# Mutating a nanobody against Cyclase

The target is Cyclase: MAYIYARHEVESYERWERVHEANAETRAAHGSLGSTVYRPTRGRDEAGTEVVLVVLEVADDRLDEMLAYSRSSELRETMEAAGVVGIRDSAVVEKVHEMDA

The starting nanobody, numbered sequentially along its chain, is: QVQLVESGGGPVEAGGSLRLSCAASGRTSDIQSMAWFRQAPGKEREFLSVLYLSSGRTSIADSVKGRFTMSRDPAKITVYLQMNGLKPEDTAVYYCAAYWWVEDDDGGLVYWLQDWGQGTQVTVSS

Predicted starting complex, target first:
Amino acid sequence: MAYIYARHEVESYERWERVHEANAETRAAHGSLGSTVYRPTRGRDEAGTEVVLVVLEVADDRLDEMLAYSRSSELRETMEAAGVVGIRDSAVVEKVHEMDA
Amino acid sequence: QVQLVESGGGPVEAGGSLRLSCAASGRTSDIQSMAWFRQAPGKEREFLSVLYLSSGRTSIADSVKGRFTMSRDPAKITVYLQMNGLKPEDTAVYYCAAYWWVEDDDGGLVYWLQDWGQGTQVTVSS
């Protein structure tokens, strides 16, 4: 199981959410198994926009396909429609620990 | 390197208009979008508008919709912020930002990184 983390600076969470939901089938076609989305409510943030933190779960054997989709003009147009302004932090990540506090 | 230079700020009476310009120079071919922000004294920086260069699509923040309009010069990488019906609460330093499409050769990731201009002061008197 591979994961992609991205921090999106967006014009509006509501607009971003609608497009994110509408794009679910396309993400699944490129290997997405699901997504978890967070919004910061406290903390130091100098974005000037709303912020969305996204973790995509991707099938291990389809990570490169998902990354190729992320570089596509199709996704770029979708992000513009979703009101994405900036993506200044992103990584392919691994879940290495999980614990009940 | 890319330079962003804002201009067109200054004093203006309430109800008046100003047009801000932001000119980009240097390596401008990779600019994905340009945006306007402002920061009033003692306040956090506030997003105002964005223009996506390839599509020409623009958006304006609700707080200034109907009064502010963003546009570009089709011949060069210059964007404008037309500000009408100015109020004392619009007093701020106005910043231009540019966002860059950057592909990470090793990781395969895409970033929309940002650079800022130095800002231009707008002061609205009553």
């Amino acid at each position: 199981m591979a994961y992609i983390y991205a921090r999106h600076e967006v014009e509006s969470y509501e607009r971003w959410e609608r497009v994110h939901e509408a794009n679910a089938e396309t993400r699944a076609a490129h290997g997405s198994l699901g997504s978890t989305v967070y919004r910061p409510t406290r903390g130091r943030d100098e974005a000037g926009t709303e912020v969305v933190l996204v973790v995509l779960e991707v099938a291990d054997d389809r990570l490169d396909e998902m990354l190729a989709y992320s570089r596509s003009s199709e996704l770029r147009e979708t992000m513009e429609a979703a009101g994405v302004v900036g993506i200044r932090d992103s990584a392919v990540v691994e879940k290495v620990h999980e614990m009940d506090a | 390197q890319v330079q962003l230079v804002e201009s067109g700020g200054g004093p203006v009476e309430a109800g008046g208009s100003l047009r801000l310009s932001c000119a980009a120079s240097g390596r401008t071919s990779d600019i994905q979008s340009m945006a306007w922000f402002r920061q009033a004294p003692g306040k956090e920086r506030e997003f105002l508008s964005v223009l996506y260069l390839s599509s020409g699509r623009t958006s304006i923040a609700d707080s200034v919709k109907g009064r502010f309009t963003m546009s570009r010069d089709p011949a060069k990488i210059t964007v404008y912020l037309q500000m009408n019906g100015l109020k004392p609460e619009d007093t701020a330093v106005y910043y231009c930002a540019a966002y860059w499409w950057v592909e990470d050769d090793d990781g395969g990731l895409v970033y929309w990184l940002q650079d800022w201009g130095q800002g231009t002061q707008v002061t609205v008197s009553s």

All structures and outcomes here are computed predictions, with no experimental confirmation.

## Design 1

The starting nanobody is the first baseline. Its Tyr52 hydrogen-bonds to target Glu11 and the Val84 backbone and packs against Glu80. Its Arg57 lies near target Arg15, and its Tyr111 lies along target residues 88–90. What is the expected effect of mutating Tyr52 to Pro, Arg57 to Pro and Tyr111 to Arg?

Binding is expected to fall sharply, and no reliable complex emerges. Two prolines may distort CDR2, but the three effects cannot be separated.

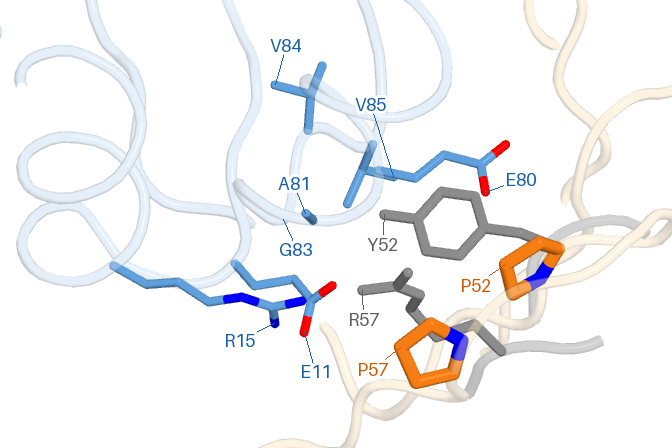
Tyr52 to Pro and Arg57 to Pro, laid onto the earlier pose near target Glu11, Arg15 and Glu80, with old side chains gray, new ones orange and target residues blue. The close-ups each come from a single predicted structure, whose polar contacts are dashed; the text counts only contacts that most of the models share.

## Design 2

Binder Tyr111 packs against target Arg88, Asp89 and Ser90 and hydrogen-bonds to the Ser90 backbone. Would Tyr111 to Ala hurt binding?

Yes, it is predicted to hurt. Alanine only grazes target Ile87, and binder Gln114 loses its hydrogen bond to target Arg88. A methyl group is probably too small to cover this strand.

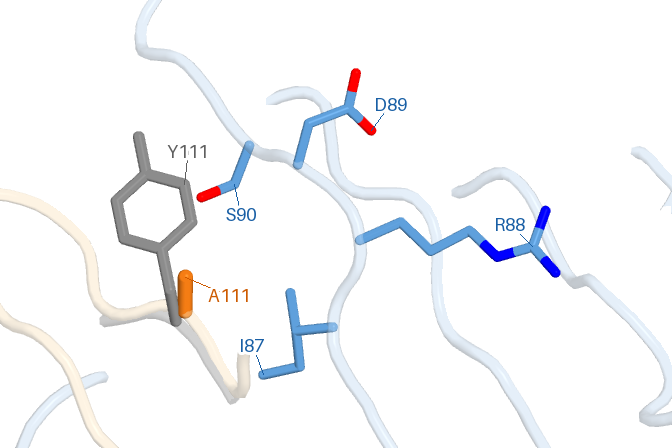
Tyr111 to Ala beside target Ile87, Arg88, Asp89 and Ser90.

## Design 3

Binder Tyr99 rests on target Val85 and Gly86, while Leu113 brushes target Ile87 and Arg88. What happens if Tyr99 to Met and Leu113 to Gly are introduced?

Binding would probably weaken greatly. Methionine reaches target Val84, Gly86 and Ile87, glycine makes no lasting contact, and the nanobody shifts. Losing the flat ring or loosening CDR3 could be responsible.

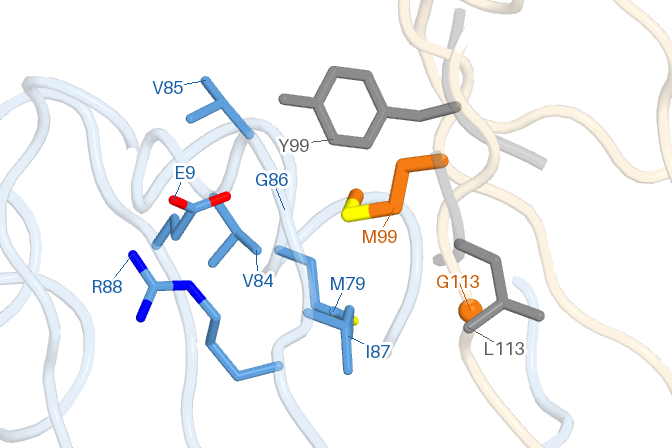
Tyr99 to Met and Leu113 to Gly near target residues 84–88.

## Design 4

Binder Ser59 hydrogen-bonds to target Glu11 and Arg15. Does Ser59 to Arg favour or disfavour binding?

It does neither in the prediction. Arginine packs against target Arg15 and hydrogen-bonds to the Ala81 backbone, but charge repulsion from Arg15 and lost bonds to Glu11 may cancel the gain.

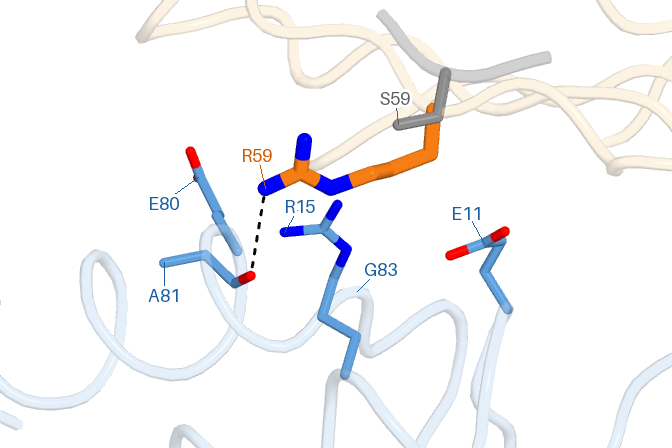
Ser59 to Arg among target Glu11, Arg15 and Ala81.

## Design 5

Binder Val110 touches target Arg71. Binder Trp112 covers target Met79 and residues 84–87, with a backbone hydrogen bond to Ile87. What should Val110 to Pro and Trp112 to Ile do together?

They are expected to have little effect. Proline meets target Ser70, while isoleucine packs against target residues 85–87 and keeps the backbone bond. The large ring appears dispensable, though opposing effects could be hidden.

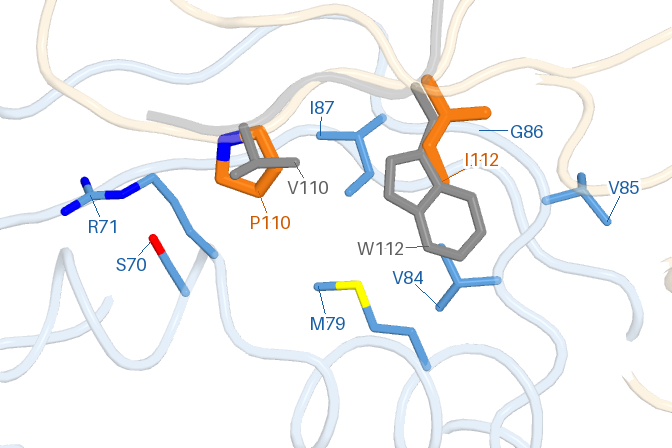
Val110 to Pro and Trp112 to Ile near target Ser70, Arg71 and Ile87.

## Design 6

Binder Val50 touches target Glu11, Tyr52 bonds to target Glu11 and Val84, and Leu109 packs against target Ala91 and Val92. Would Val50 to Ile, Tyr52 to Arg and Leu109 to Phe harm binding?

Yes, severe harm is predicted. With no dependable pose, contacts cannot explain it, though losing the tyrosine is one candidate.

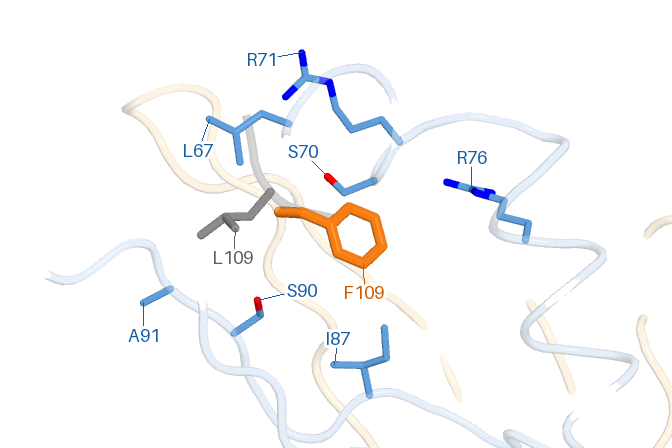
Leu109 to Phe near target Leu67, Ser90 and Ala91.

## Design 7

Binder Tyr52 and Leu109 make those same contacts, and Leu113 lies loosely against target Ile87 and Arg88. What follows from Tyr52 to Leu, Leu109 to Tyr and Leu113 to Pro?

Binding would likely be far weaker, again without a credible pose. Leucine cannot supply tyrosine's hydrogen bonds, but a bulky ring at 109 or a proline at 113 could matter as much.

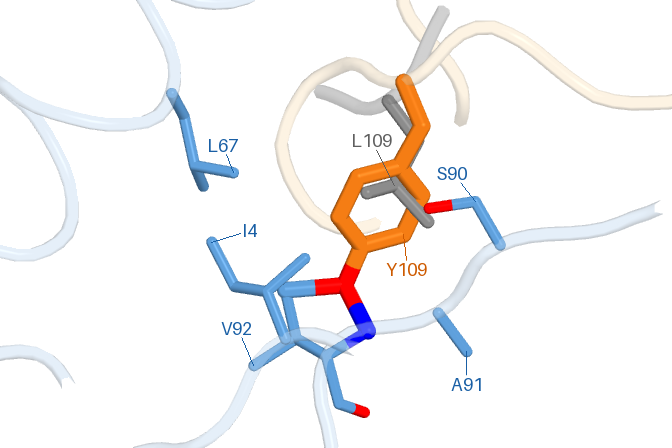
Leu109 to Tyr near target Ile4, Ala91 and Val92.

## Design 8

Binder Ser55 hydrogen-bonds to target Glu80. Is Ser55 to Thr favourable or unfavourable?

It is predicted to be neutral. Threonine hardly reaches Glu80, but binder Arg57 gains a salt bridge to target Glu11 and a bond to the Glu80 backbone, which may compensate.

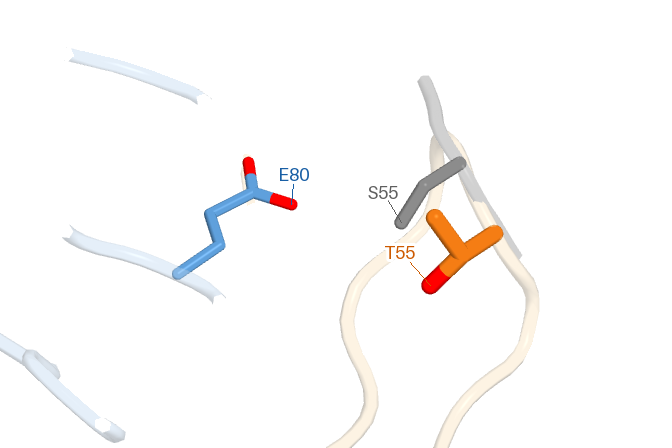
Ser55 to Thr beside target Glu80.

## Design 9

Binder Gln32 packs against target Arg76 and hydrogen-bonds to Glu80, while binder Ser59 bonds to target Glu11 and Arg15. What is the expected effect of Gln32 to Ala with Ser59 to Tyr?

Binding is expected to improve, and this becomes the baseline. Alanine makes no steady contact. Tyrosine packs against target Glu11, Arg15 and Gly83 and hydrogen-bonds to the Ala81 backbone. It plausibly fills the space without arginine's repulsion, although neither mutation is tested alone.

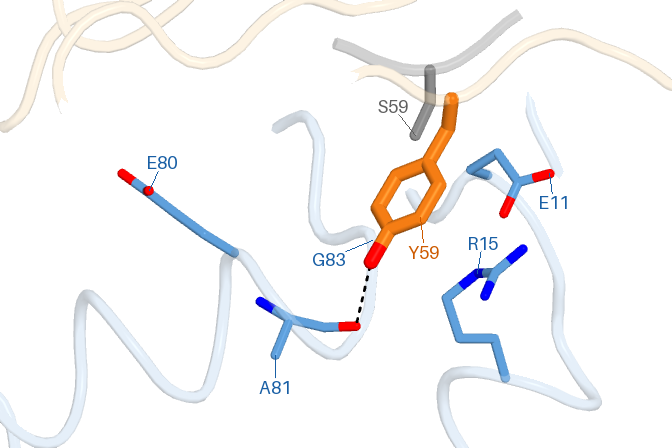
Ser59 to Tyr among target Glu11, Arg15, Ala81 and Gly83.

## Design 10

Binder Tyr59 now spans target Glu11, Arg15, Ala81 and Gly83. Would Tyr59 to Pro hurt?

Yes, predicted binding drops steeply. Proline keeps only the Glu11 contact. Since small serine is tolerated here, proline probably also disturbs the binder's backbone.

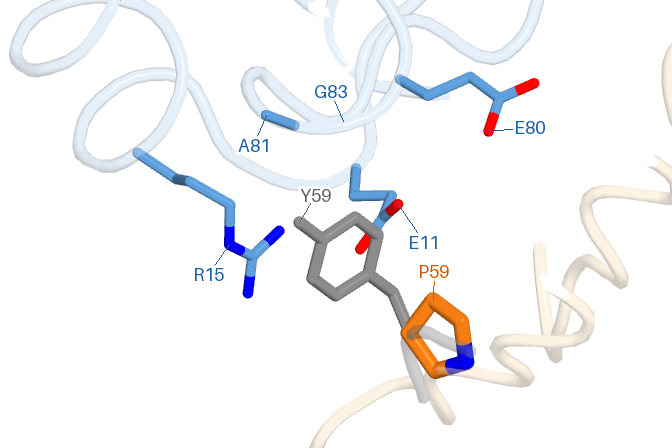
Tyr59 to Pro near target Glu11, Arg15 and Gly83.

## Design 11

Binder Ser54 and Ser55 skim target Glu80, and Arg57 rests on target Ala81. What happens with Ser54 to Tyr, Ser55 to Lys and Arg57 to Tyr?

Binding would probably weaken. Tyr54 packs against target Arg76, Glu77 and Glu80, and Lys55 forms a salt bridge with Glu77. However, Tyr57 scarcely reaches Glu80, and binder Tyr59 loses target Arg15, Ala81 and Gly83. The new helix contacts may come at the expense of more useful ones.

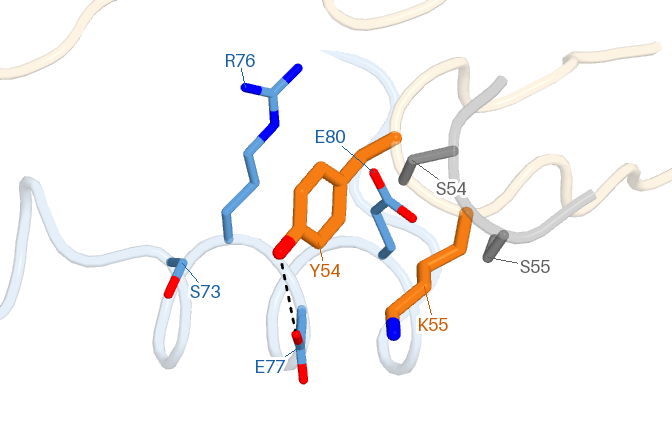
Ser54 to Tyr and Ser55 to Lys against target Arg76, Glu77 and Glu80.

## Design 12

Binder Val50 packs against target Val85. Does Val50 to Asn favour or disfavour binding?

The prediction disfavours it. Asparagine still touches Val85 and adds a hydrogen bond to target Glu11, but binder Phe47 loses Val85 and Tyr59 loses target Arg15. Burying an amide beside a hydrophobic side chain may cost more than the bond returns.

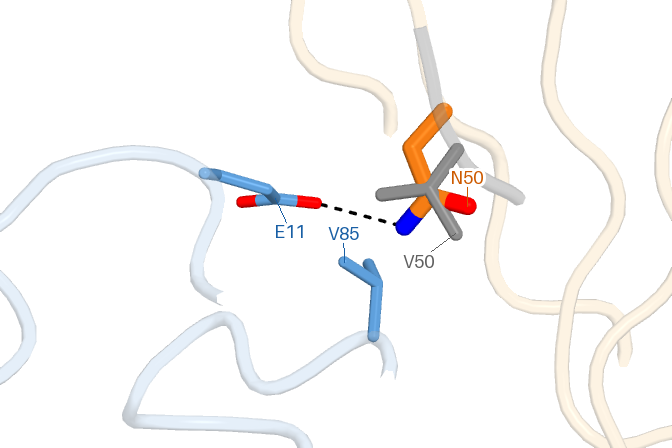
Val50 to Asn beside target Glu11 and Val85.

## Design 13

Binder Tyr99 lies over target Val85 and Gly86, and the backbone of binder Gly108 hydrogen-bonds to target Arg71. What should Tyr99 to Ile and Gly108 to Asn do?

They are expected to diminish binding greatly. Isoleucine keeps only Val85, and asparagine has no stable contact. Position 99 may need its ring, or the loop may need glycine's flexibility.

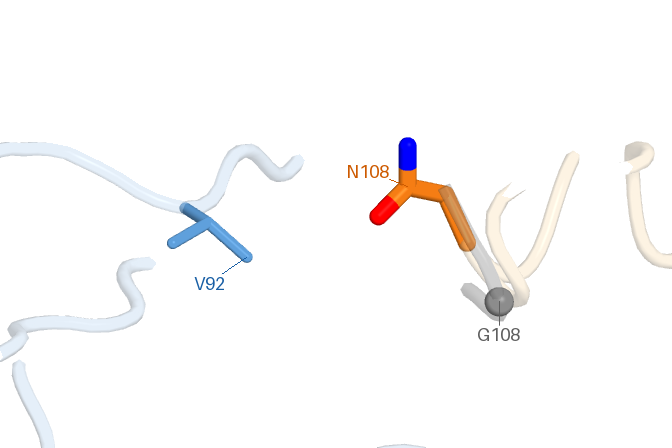
Gly108 to Asn near target Val92, with the old binder laid onto the new pose.

## Design 14

Binder Tyr52 bonds to the target's Val84 backbone and Tyr111 to its Ser90 backbone, while Trp112 pairs with target Ile87. Would Tyr52 to Phe, Tyr111 to Arg and Trp112 to Phe hurt?

Yes, a large loss is predicted. Both phenylalanines still pack against the target around Val85, but all three hydrogen bonds disappear. Arg111 finds no steady partner, perhaps because target Arg88 repels it. Any of these losses could contribute.

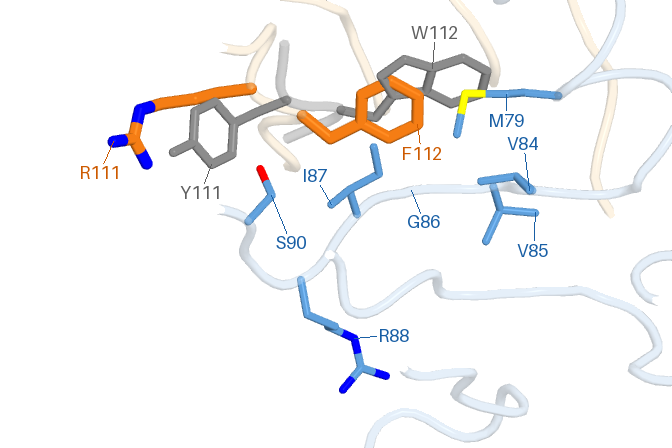
Trp112 to Phe and Tyr111 to Arg near target Ile87, Arg88 and Ser90.

## Design 15

Binder Trp112 touches target Met79, Glu80, Val84, Gly86 and Ile87. What happens if Trp112 to Ile is introduced alone?

Binding would likely improve, making this the baseline. Isoleucine packs against target residues 85–87 and keeps the backbone bond to Ile87, while binder Trp101 gains target Met79. A β-branched residue probably suits this strand-like pairing. The neutral result in design 5 could reflect its Pro110 or its different baseline.

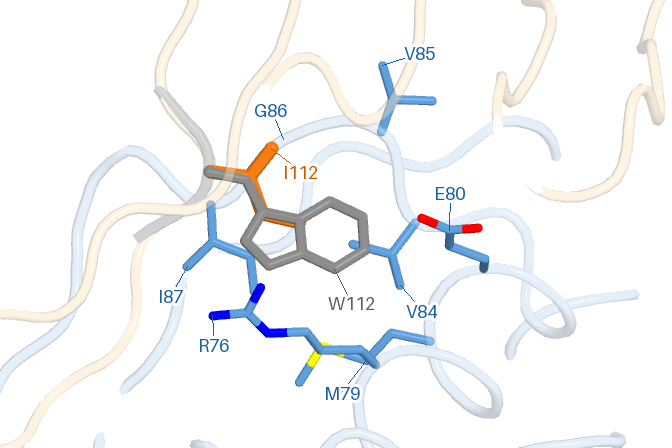
Trp112 to Ile near target Met79, Val85, Gly86 and Ile87.

## Design 16

Binder Ser33 has no regular target contact, and Leu113 packs against target Arg88. Are Ser33 to Glu and Leu113 to Ile favourable or unfavourable?

They are predicted to be strongly unfavourable, and no trustworthy pose remains to show why. A longer, charged side chain at 33 might crowd the interface, but isoleucine cannot be excluded as the cause.

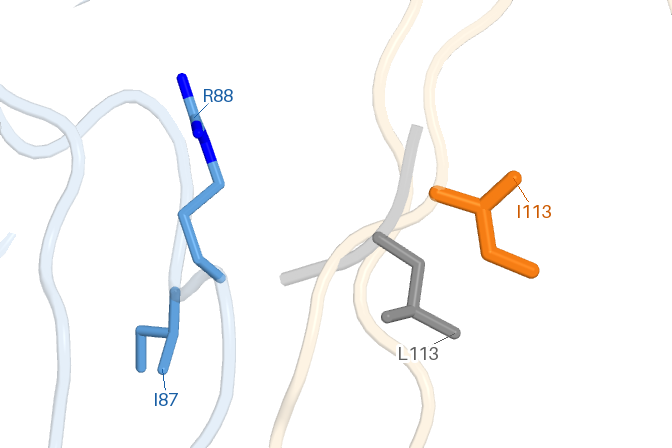
Leu113 to Ile beside target Ile87 and Arg88.

## Design 17

Binder Ser54 hydrogen-bonds to target Glu80, Gly107 grazes target Leu67, and Gln114 bonds to and packs against target Arg88. What is the expected effect of Ser54 to Lys, Gly107 to Thr and Gln114 to Pro?

They are expected to enhance binding, and all three are kept. Lysine forms a salt bridge with target Glu77, threonine still only grazes Leu67, and proline packs against Arg88. Charge pairing or a stiffer CDR3 may help, but no mutation is isolated, and design 11 shows that a bridge to Glu77 guarantees nothing.

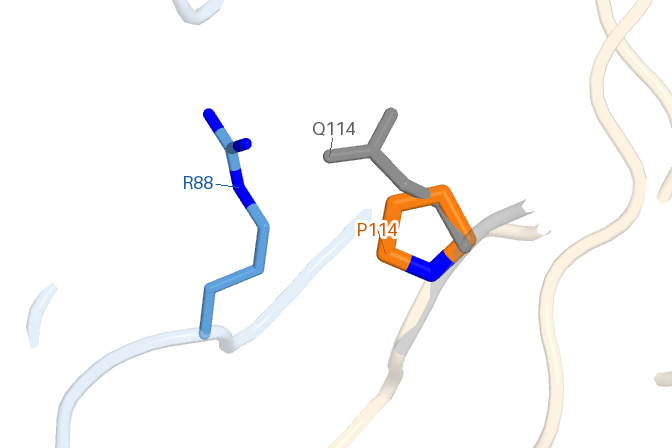
Gln114 to Pro beside target Arg88.

## What the predictions favour

Design 17 is the best overall, with a confidently modelled interface and far better predicted binding than the start. It carries Gln32 to Ala, Ser54 to Lys, Ser59 to Tyr, Gly107 to Thr, Trp112 to Ile and Gln114 to Pro.

Its sequence is: QVQLVESGGGPVEAGGSLRLSCAASGRTSDIASMAWFRQAPGKEREFLSVLYLKSGRTYIADSVKGRFTMSRDPAKITVYLQMNGLKPEDTAVYYCAAYWWVEDDDTGLVYILPDWGQGTQVTVSS

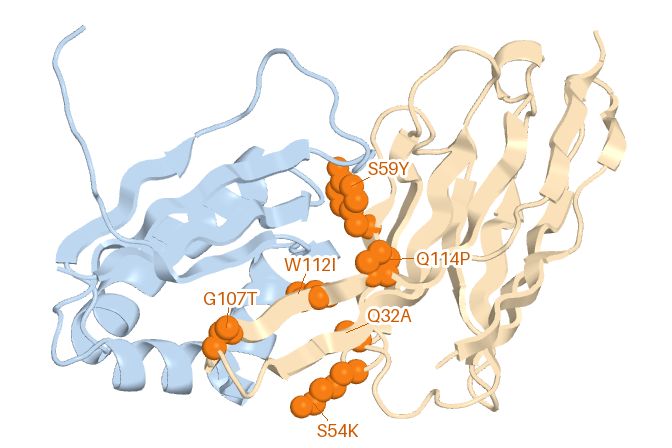
The final complex, with the target pale blue, the binder pale orange and side chains that differ from the start as orange spheres.

Along target residues 85–92, the predictions favour close packing and backbone hydrogen bonds from CDR3. The clearest preferences are isoleucine at binder position 112, paired with target Ile87, and tyrosine at 111, against target Ser90. Binder Tyr99, Gly108, Leu109 and Leu113 also seem worth keeping, though they are only ever changed alongside other residues.

Around target Glu11 and residues 77–85, the favoured CDR2 has hydrophobic Val50, tyrosines at 52 and 59, and lysine at 54 facing target Glu77. Every design replacing Tyr52 fares much worse, although each has other mutations. Framework Phe37 and Phe47 cover target Gly48 and Thr49, but are never varied.

The predictions argue against proline at binder position 59, asparagine at 50 and alanine at 111 and, less certainly, against arginine at 111 or glutamate at 33. They favour a new polar contact only when the surrounding packing largely survives.